Scientist: This site on a PaaI family thioesterase combines an exposed strand edge, greasy helical surface and arginine-bearing loops. How can a small protein satisfy backbone hydrogen bonds, nonpolar surface and charge at once?

The target: MSEVSPADIERMIADNVDLAEGFRFEVLDLADGARVKLHYNDRMLRLGGTISGPVLMMLVDTAMYAAVIAHAEHGQYGVTSHLNIEFLRRPPPAALIAKARLLRVGRRQVTGTVVIHSEGESRPVLHATGGYALFPPVRGA

The starting 66-residue minibinder: MKATIELYIPSLNAALAELLREGAEVLNIPSDDVEYRIRVRSEVVGVQDGRYLQRFVIDIESDAEN

Backbone model:
Amino acid sequence: MSEVSPADIERMIADNVDLAEGFRFEVLDLADGARVKLHYNDRMLRLGGTISGPVLMMLVDTAMYAAVIAHAEHGQYGVTSHLNIEFLRRPPPAALIAKARLLRVGRRQVTGTVVIHSEGESRPVLHATGGYALFPPVRGA
Amino acid sequence: MKATIELYIPSLNAALAELLREGAEVLNIPSDDVEYRIRVRSEVVGVQDGRYLQRFVIDIESDAEN
Repeated sequence: MSEVSPADIERMIADNVDLAEGFRFEVLDLADGARVKLHYNDRMLRLGGTISGPVLMMLVDTAMYAAVIAHAEHGQYGVTSHLNIEFLRRPPPAALIAKARLLRVGRRQVTGTVVIHSEGESRPVLHATGGYALFPPVRGA
Repeated sequence: MKATIELYIPSLNAALAELLREGAEVLNIPSDDVEYRIRVRSEVVGVQDGRYLQRFVIDIESDAEN
């Protein structure tokens, strides 16, 4: 069984996340899942000066992706199956830290939670639950 | 308020990148006073260009009046 490092996962995120232009994701650690930082970028802001919902959702999915590839056999072939997201407060223009925690790692399904905080803040901006379905690679992919 | 977005695309992050570029304001939290929830569901519907193609359904629920 090979181990995937934080640096390996950061490269996979940069290669596979379509919004990587202008956005920088950093894997802080992989204990019990993944902690992923999204560095601040003005392009994250919506009209009105808070970080946009699509950016928050992308960080949720990216943190789950990082946790899944780190902790599930063949996790790199997983796809998002569902997310349930509650927005708890509007995030100010600051870096965001997502903590993904895996609750169950099965052969075909992974279930976990994600909490997002603005960097340096004790109160979360978002809580989510969700899952990844694990599939074999597509032939020729 | 309720809204639904449907997309056929290989990944959630690809869907979100497209929605962000299009300025999909319905995905933005209107205020701190508003309960705001999003539910994403997906299913694999095929294979296209060597990738699984998924149908994503994104449901937005908010207690905002307008």

Colleague: The structures and outcomes here all come from computed predictions, with nothing measured at the bench. The binder's second strand pairs with the target's strand from Ser81 to Phe87, its helix lies against target Met57 and Met58, and the connecting loop reaches target Arg46 and Arg90. Each mutant changes the binder and is compared with the incumbent, the best design so far.

Scientist: What happens with Val40→Glu, in the pairing strand, and Arg51→Trp, in the third strand?

Colleague: Predicted affinity falls sharply, and no reliable binding arrangement emerges. Val40 shares backbone hydrogen bonds and side-chain contact with target Leu83, whereas Arg51 only grazes target Val138. Burying a carboxylate beside leucine is probably costly, though the tryptophan may contribute.

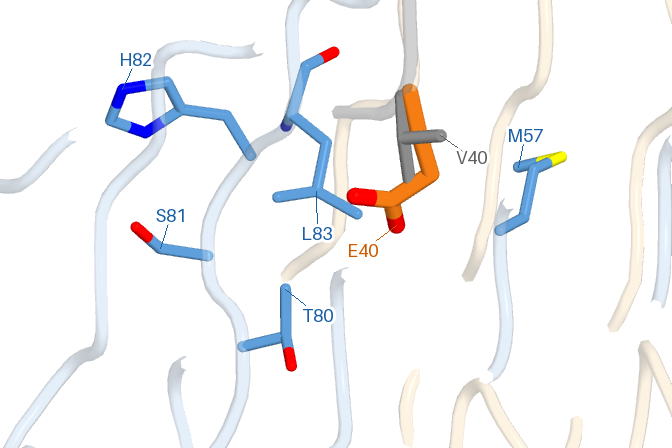
Val40→Glu near target Met57 and Leu83, with the old side chain gray, the new one orange and target residues blue. Here and below, any dashes link polar atoms that lie close in one sampled model; only those that persist from model to model count as bonds in the text.

Scientist: And Leu12→Tyr in the helix, with Tyr36→Val and Arg39→Asn in the pairing strand?

Colleague: Predicted affinity decreases. Tyr12 keeps leucine's neighbors and adds a hydrogen bond to the target's Met57 backbone, while positions 36 and 39 keep their contacts. However, binder Asn13 loses target Met58, Asp61 and Thr62. The larger ring may displace it, but no substitution is isolated.

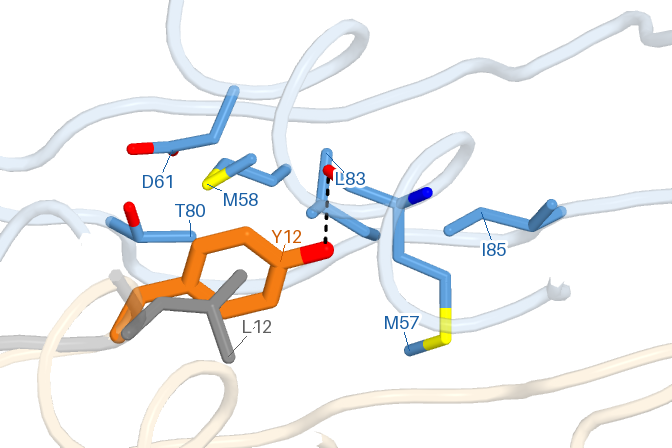
Leu12→Tyr among target Met57, Asp61, Thr80 and Leu83.

Scientist: What about Ile29→Glu in the loop, plus Val47→Leu in the second strand?

Colleague: That pair is predicted to be deleterious. Ile29 rests against target Phe87 and Arg90; glutamate leaves the ring and only skims the nearby arginines. Leu47 and binder Tyr52 also lose target Val138, so either substitution could be responsible.

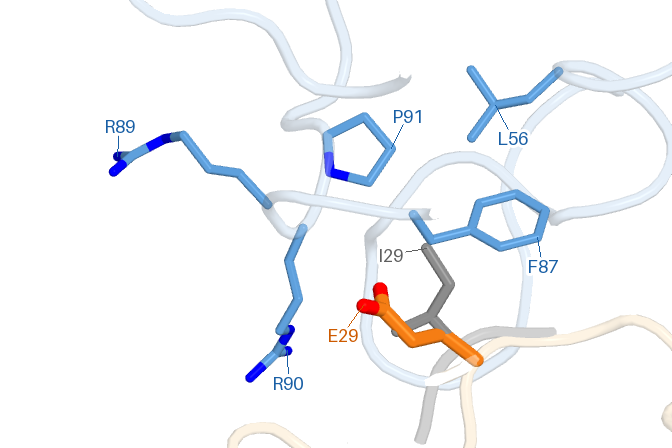
Ile29→Glu near target Phe87, Arg90 and Pro91.

Scientist: How do Asn28→Gln in the loop and Ile38→Val in the pairing strand fare?

Colleague: They are predicted to be neutral, so the starting design stays. Gln28 trades a hydrogen bond to the target's Gly53 backbone for one to Arg46. Val38, still branched and nonpolar, preserves the contacts with target Met57, Ile85 and Phe87.

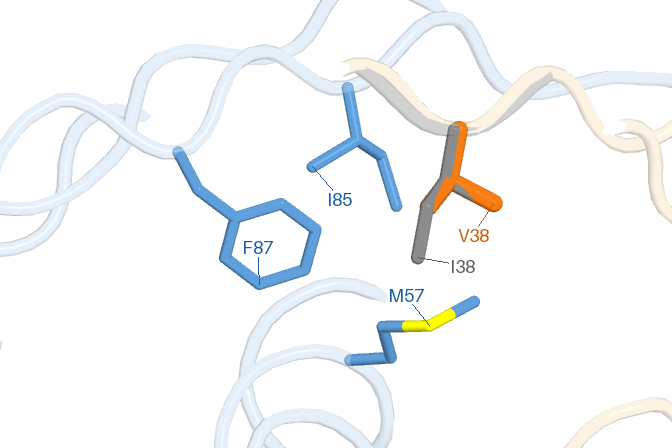
Ile38→Val beside target Met57, Ile85 and Phe87.

Scientist: Suppose Ile38→Val comes with Tyr52→Pro, in the third strand.

Colleague: Predicted affinity falls. Val38 again holds its contacts, but Pro52 gives up tyrosine's contacts with target Phe135 and Val138 and its hydrogen bond to the Pro136 backbone. Since valine was tolerated before, proline is the likelier cause in this background.

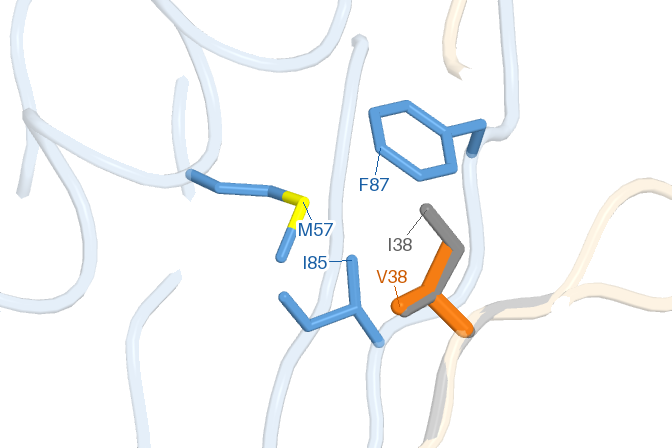
Ile38→Val with target Met57, Ile85 and Phe87.

Scientist: What does Arg37→Tyr do alone?

Colleague: It is predicted to be deleterious. Both side chains extend from the pairing strand to target Glu86, but tyrosine cannot complement its charge. Binder Leu12 also loses target Thr80 and Leu83, so electrostatics may be only part of the explanation.

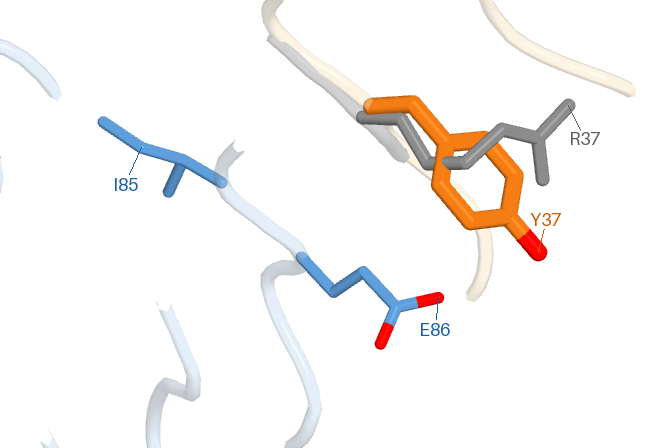
Arg37→Tyr next to target Ile85 and Glu86.

Scientist: And Arg39→Thr, further along that strand?

Colleague: Predicted affinity rises, and this mutant becomes the incumbent. Arginine's hydrogen bond to target Asn84 disappears, and threonine only brushes Leu83 and Asn84, so the contacts don't explain the gain. Threonine's preference for strands might help.

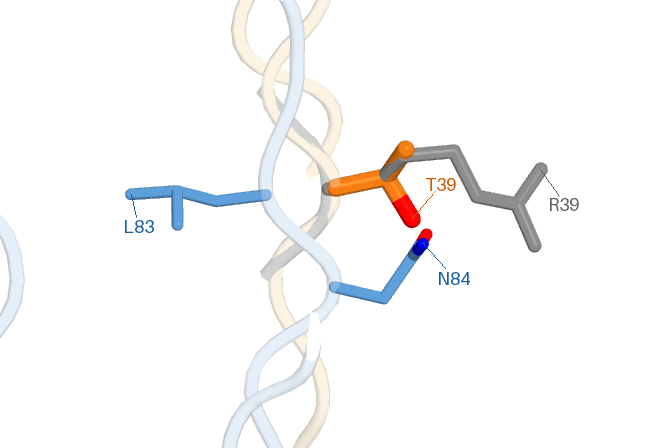
Arg39→Thr opposite target Leu83 and Asn84.

Scientist: Now Ala17→Leu and Leu20→Tyr in the helix, with Ile29→Lys?

Colleague: Predicted affinity increases, and all three carry forward. Leu17 meets target Asp18 more fully than alanine. Tyr20 retains target Phe23, Pro54 and Val55, adds Glu21 and Met58, and hydrogen-bonds to the Arg43 backbone. Lys29 keeps target Phe87 and Arg90 while bonding to the Phe87 backbone. Both tyrosine and lysine offer nonpolar surface with a polar tip, which plausibly suits this site, but the credit cannot be divided.

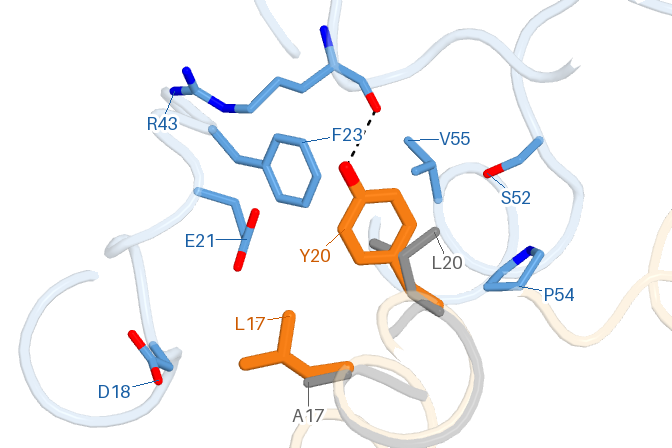
Leu20→Tyr and Ala17→Leu near target Asp18, Phe23, Arg43 and Pro54.

Scientist: What of Ile9→Ala, in the first strand, with Tyr36→Leu?

Colleague: The pair is predicted to be beneficial and joins the incumbent. Position 9 has no stable target contact either way, and Leu36 pairs with and rests against target Phe87 as tyrosine does. Binder Asp32 even loses its salt bridge to target Arg90. The contacts leave this gain unexplained.

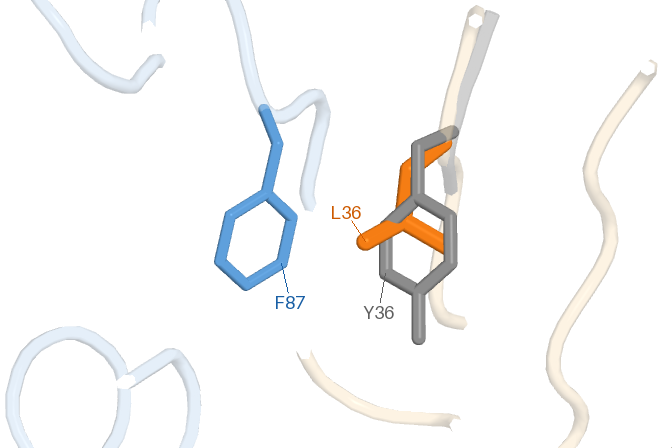
Tyr36→Leu beside target Phe87.

Scientist: How does this incumbent take Thr39→Ser with Tyr52→Pro?

Colleague: Predicted affinity is about level, and neither is kept. Serine, like threonine, scarcely reaches the target. Tyr52 now touches target Val79 and Phe135, and proline retains Val79. Earlier it retained nothing, which may explain the different outcomes.

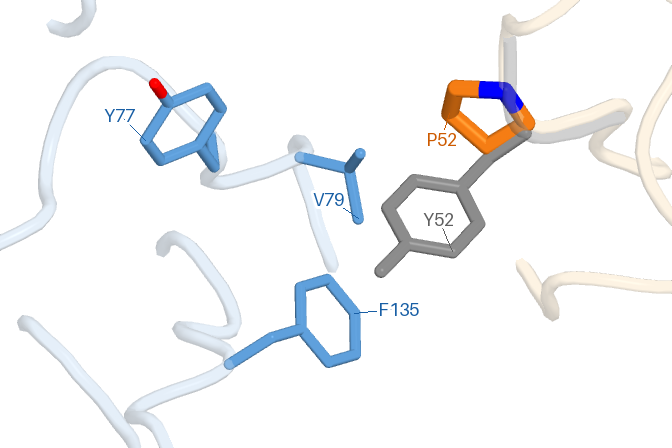
Tyr52→Pro near target Tyr77, Val79 and Phe135.

Scientist: Take Leu16→Tyr and Leu19→Phe in the helix, with Asn28→Leu.

Colleague: Predicted affinity decreases steeply. Tyr16 stays on target Met57 and Met58, Phe19 remains peripheral, and Leu28 leaves target Arg46 for Gly53, Pro54 and Met57. Meanwhile binder Tyr20 loses target Phe23, Val55 and Met58. Together, the bulkier residues may crowd it out.

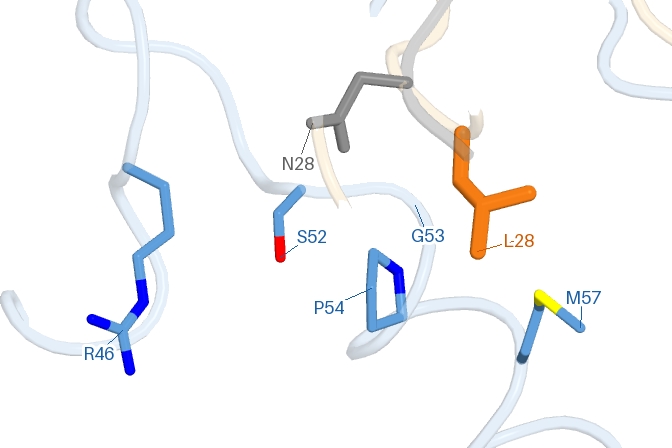
Asn28→Leu among target Arg46, Gly53, Pro54 and Met57.

Scientist: And the loop substitutions Leu27→Met and Ser31→Gln?

Colleague: They are predicted to be neutral, leaving the incumbent in place. Methionine keeps leucine's contact with target Pro54 and also reaches Met57, while position 31 stays at the fringe of target Arg90. Extra contact need not raise predicted affinity.

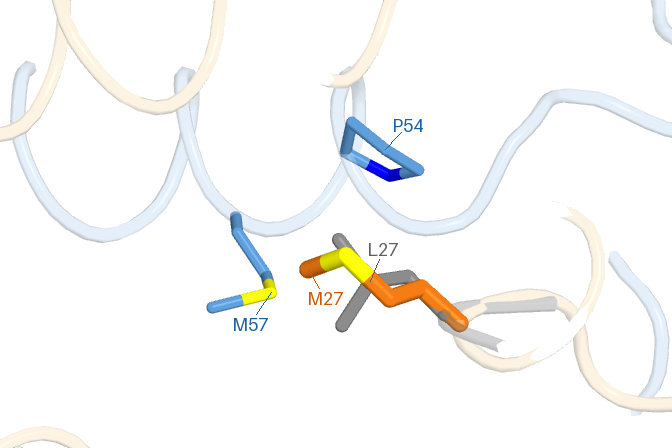
Leu27→Met against target Pro54 and Met57.

Scientist: What about Tyr52→Arg by itself?

Colleague: Predicted affinity is essentially unchanged, so tyrosine stays. Arginine loses target Val79 but keeps Phe135. As with proline, partial contact with this patch seems sufficient.

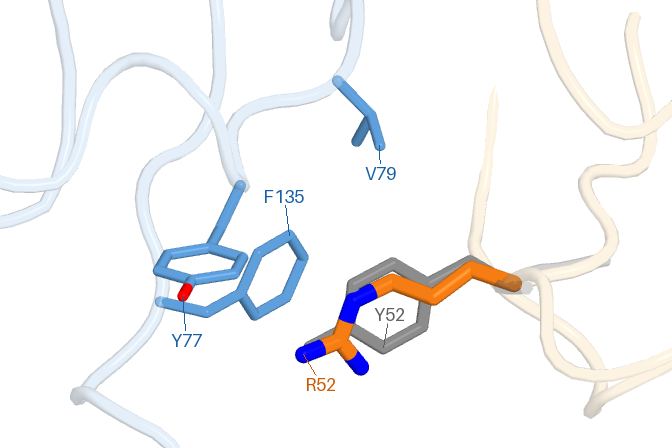
Tyr52→Arg near target Val79 and Phe135.

Scientist: Consider Lys29→Glu and Pro30→Tyr, with Gln54→Tyr in the third strand.

Colleague: These are predicted to be strongly deleterious. The binder shifts, and Glu29 loses lysine's hold on target Phe87 through Arg90. Tyr54 loses target Val79 and the hydrogen bond to the Thr80 backbone. Tyr30 reaches further than proline, to target Ile51, Leu56 and Phe87, but evidently cannot compensate. Glutamate at 29 again accompanies a loss, though never alone.

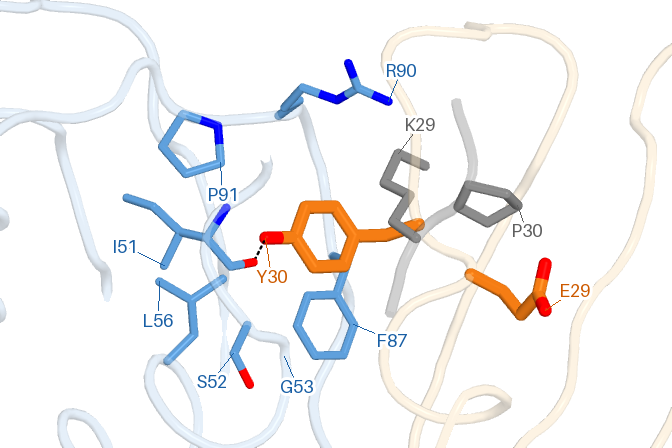
Pro30→Tyr and Lys29→Glu near target Ile51, Leu56, Phe87 and Arg90.

Scientist: What follows from Leu19→Phe and Arg21→Tyr in the helix, with Ser42→Pro in the pairing strand?

Colleague: Predicted affinity falls. Phe19 settles against target Pro54, and Tyr21 makes only glancing contact. Pro42 still touches target Thr80 and Ser81 but loses serine's hydrogen bonds to them. Lacking both a hydroxyl and an amide hydrogen, proline is my main suspect, though binder Leu12 also loses target Thr80 and Leu83.

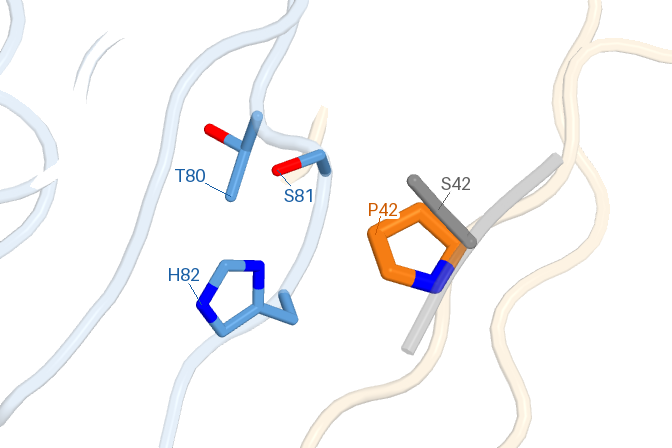
Ser42→Pro beside target Thr80, Ser81 and His82.

Scientist: And Asn13→Ser in the helix, with Pro30→Glu?

Colleague: The mutant is predicted to be neutral and is not kept. Ser13 hydrogen-bonds to target Asp61 instead of Thr62, and Glu30 gains a salt bridge to target Arg46. Lost contacts, including binder Tyr20 with target Met58, may offset that gain.

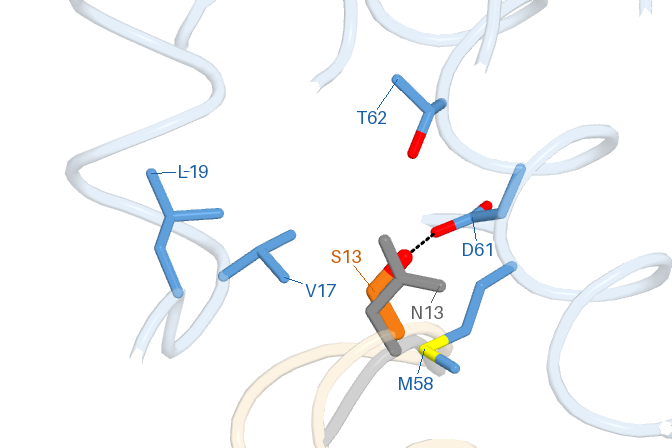
Asn13→Ser near target Met58, Asp61 and Thr62.

Scientist: Which design comes out best overall?

Colleague: The one carrying Ile9→Ala, Ala17→Leu, Leu20→Tyr, Ile29→Lys, Tyr36→Leu and Arg39→Thr. Its predicted affinity is far above the starting design's, and its interface is modelled with confidence.

Its sequence: MKATIELYAPSLNAALLELYREGAEVLNKPSDDVELRITVRSEVVGVQDGRYLQRFVIDIESDAEN

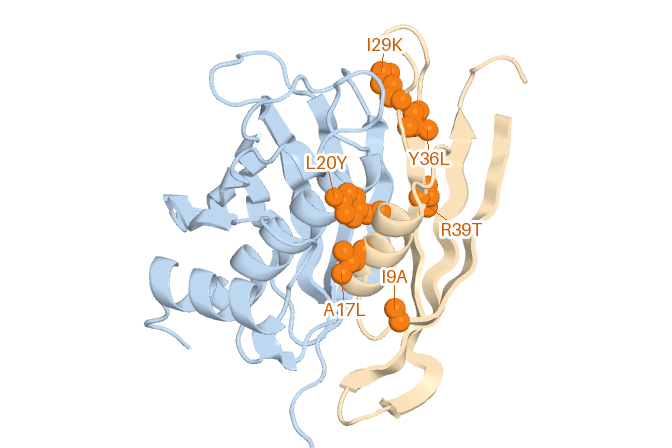
The final complex, with the target pale blue, the binder pale orange and side chains that differ from the start as orange spheres.

Scientist: So what does this target want from a binder?

Colleague: The predictions favor an intact pairing strand, with nonpolar binder residues at 36, 38 and 40 facing target Phe87, Met57 and Leu83, and Ser42 bonding to target Thr80 and Ser81. Arginine suits binder position 37, beside target Glu86, while threonine is preferred to arginine at 39.

In the binder's helix, they favor leucines at 12 and 16, a small polar residue at 13, and Leu17 with Tyr20, whose ring covers nonpolar surface while its hydroxyl can reach backbone. In the loop, they favor a nonpolar residue at 27, an amide at 28 and lysine at 29. Binder Gln54 bonds to the target's backbone, and position 52 appears flexible provided some contact survives.

They disfavor arginine's replacement by tyrosine at 37 and, on evidence from combined substitutions only, glutamate at 29 or 40, proline at 42, and bulkier rings at 12, 16 or 19. New contacts seem a poor bargain when they displace the helix or break the strand pairing.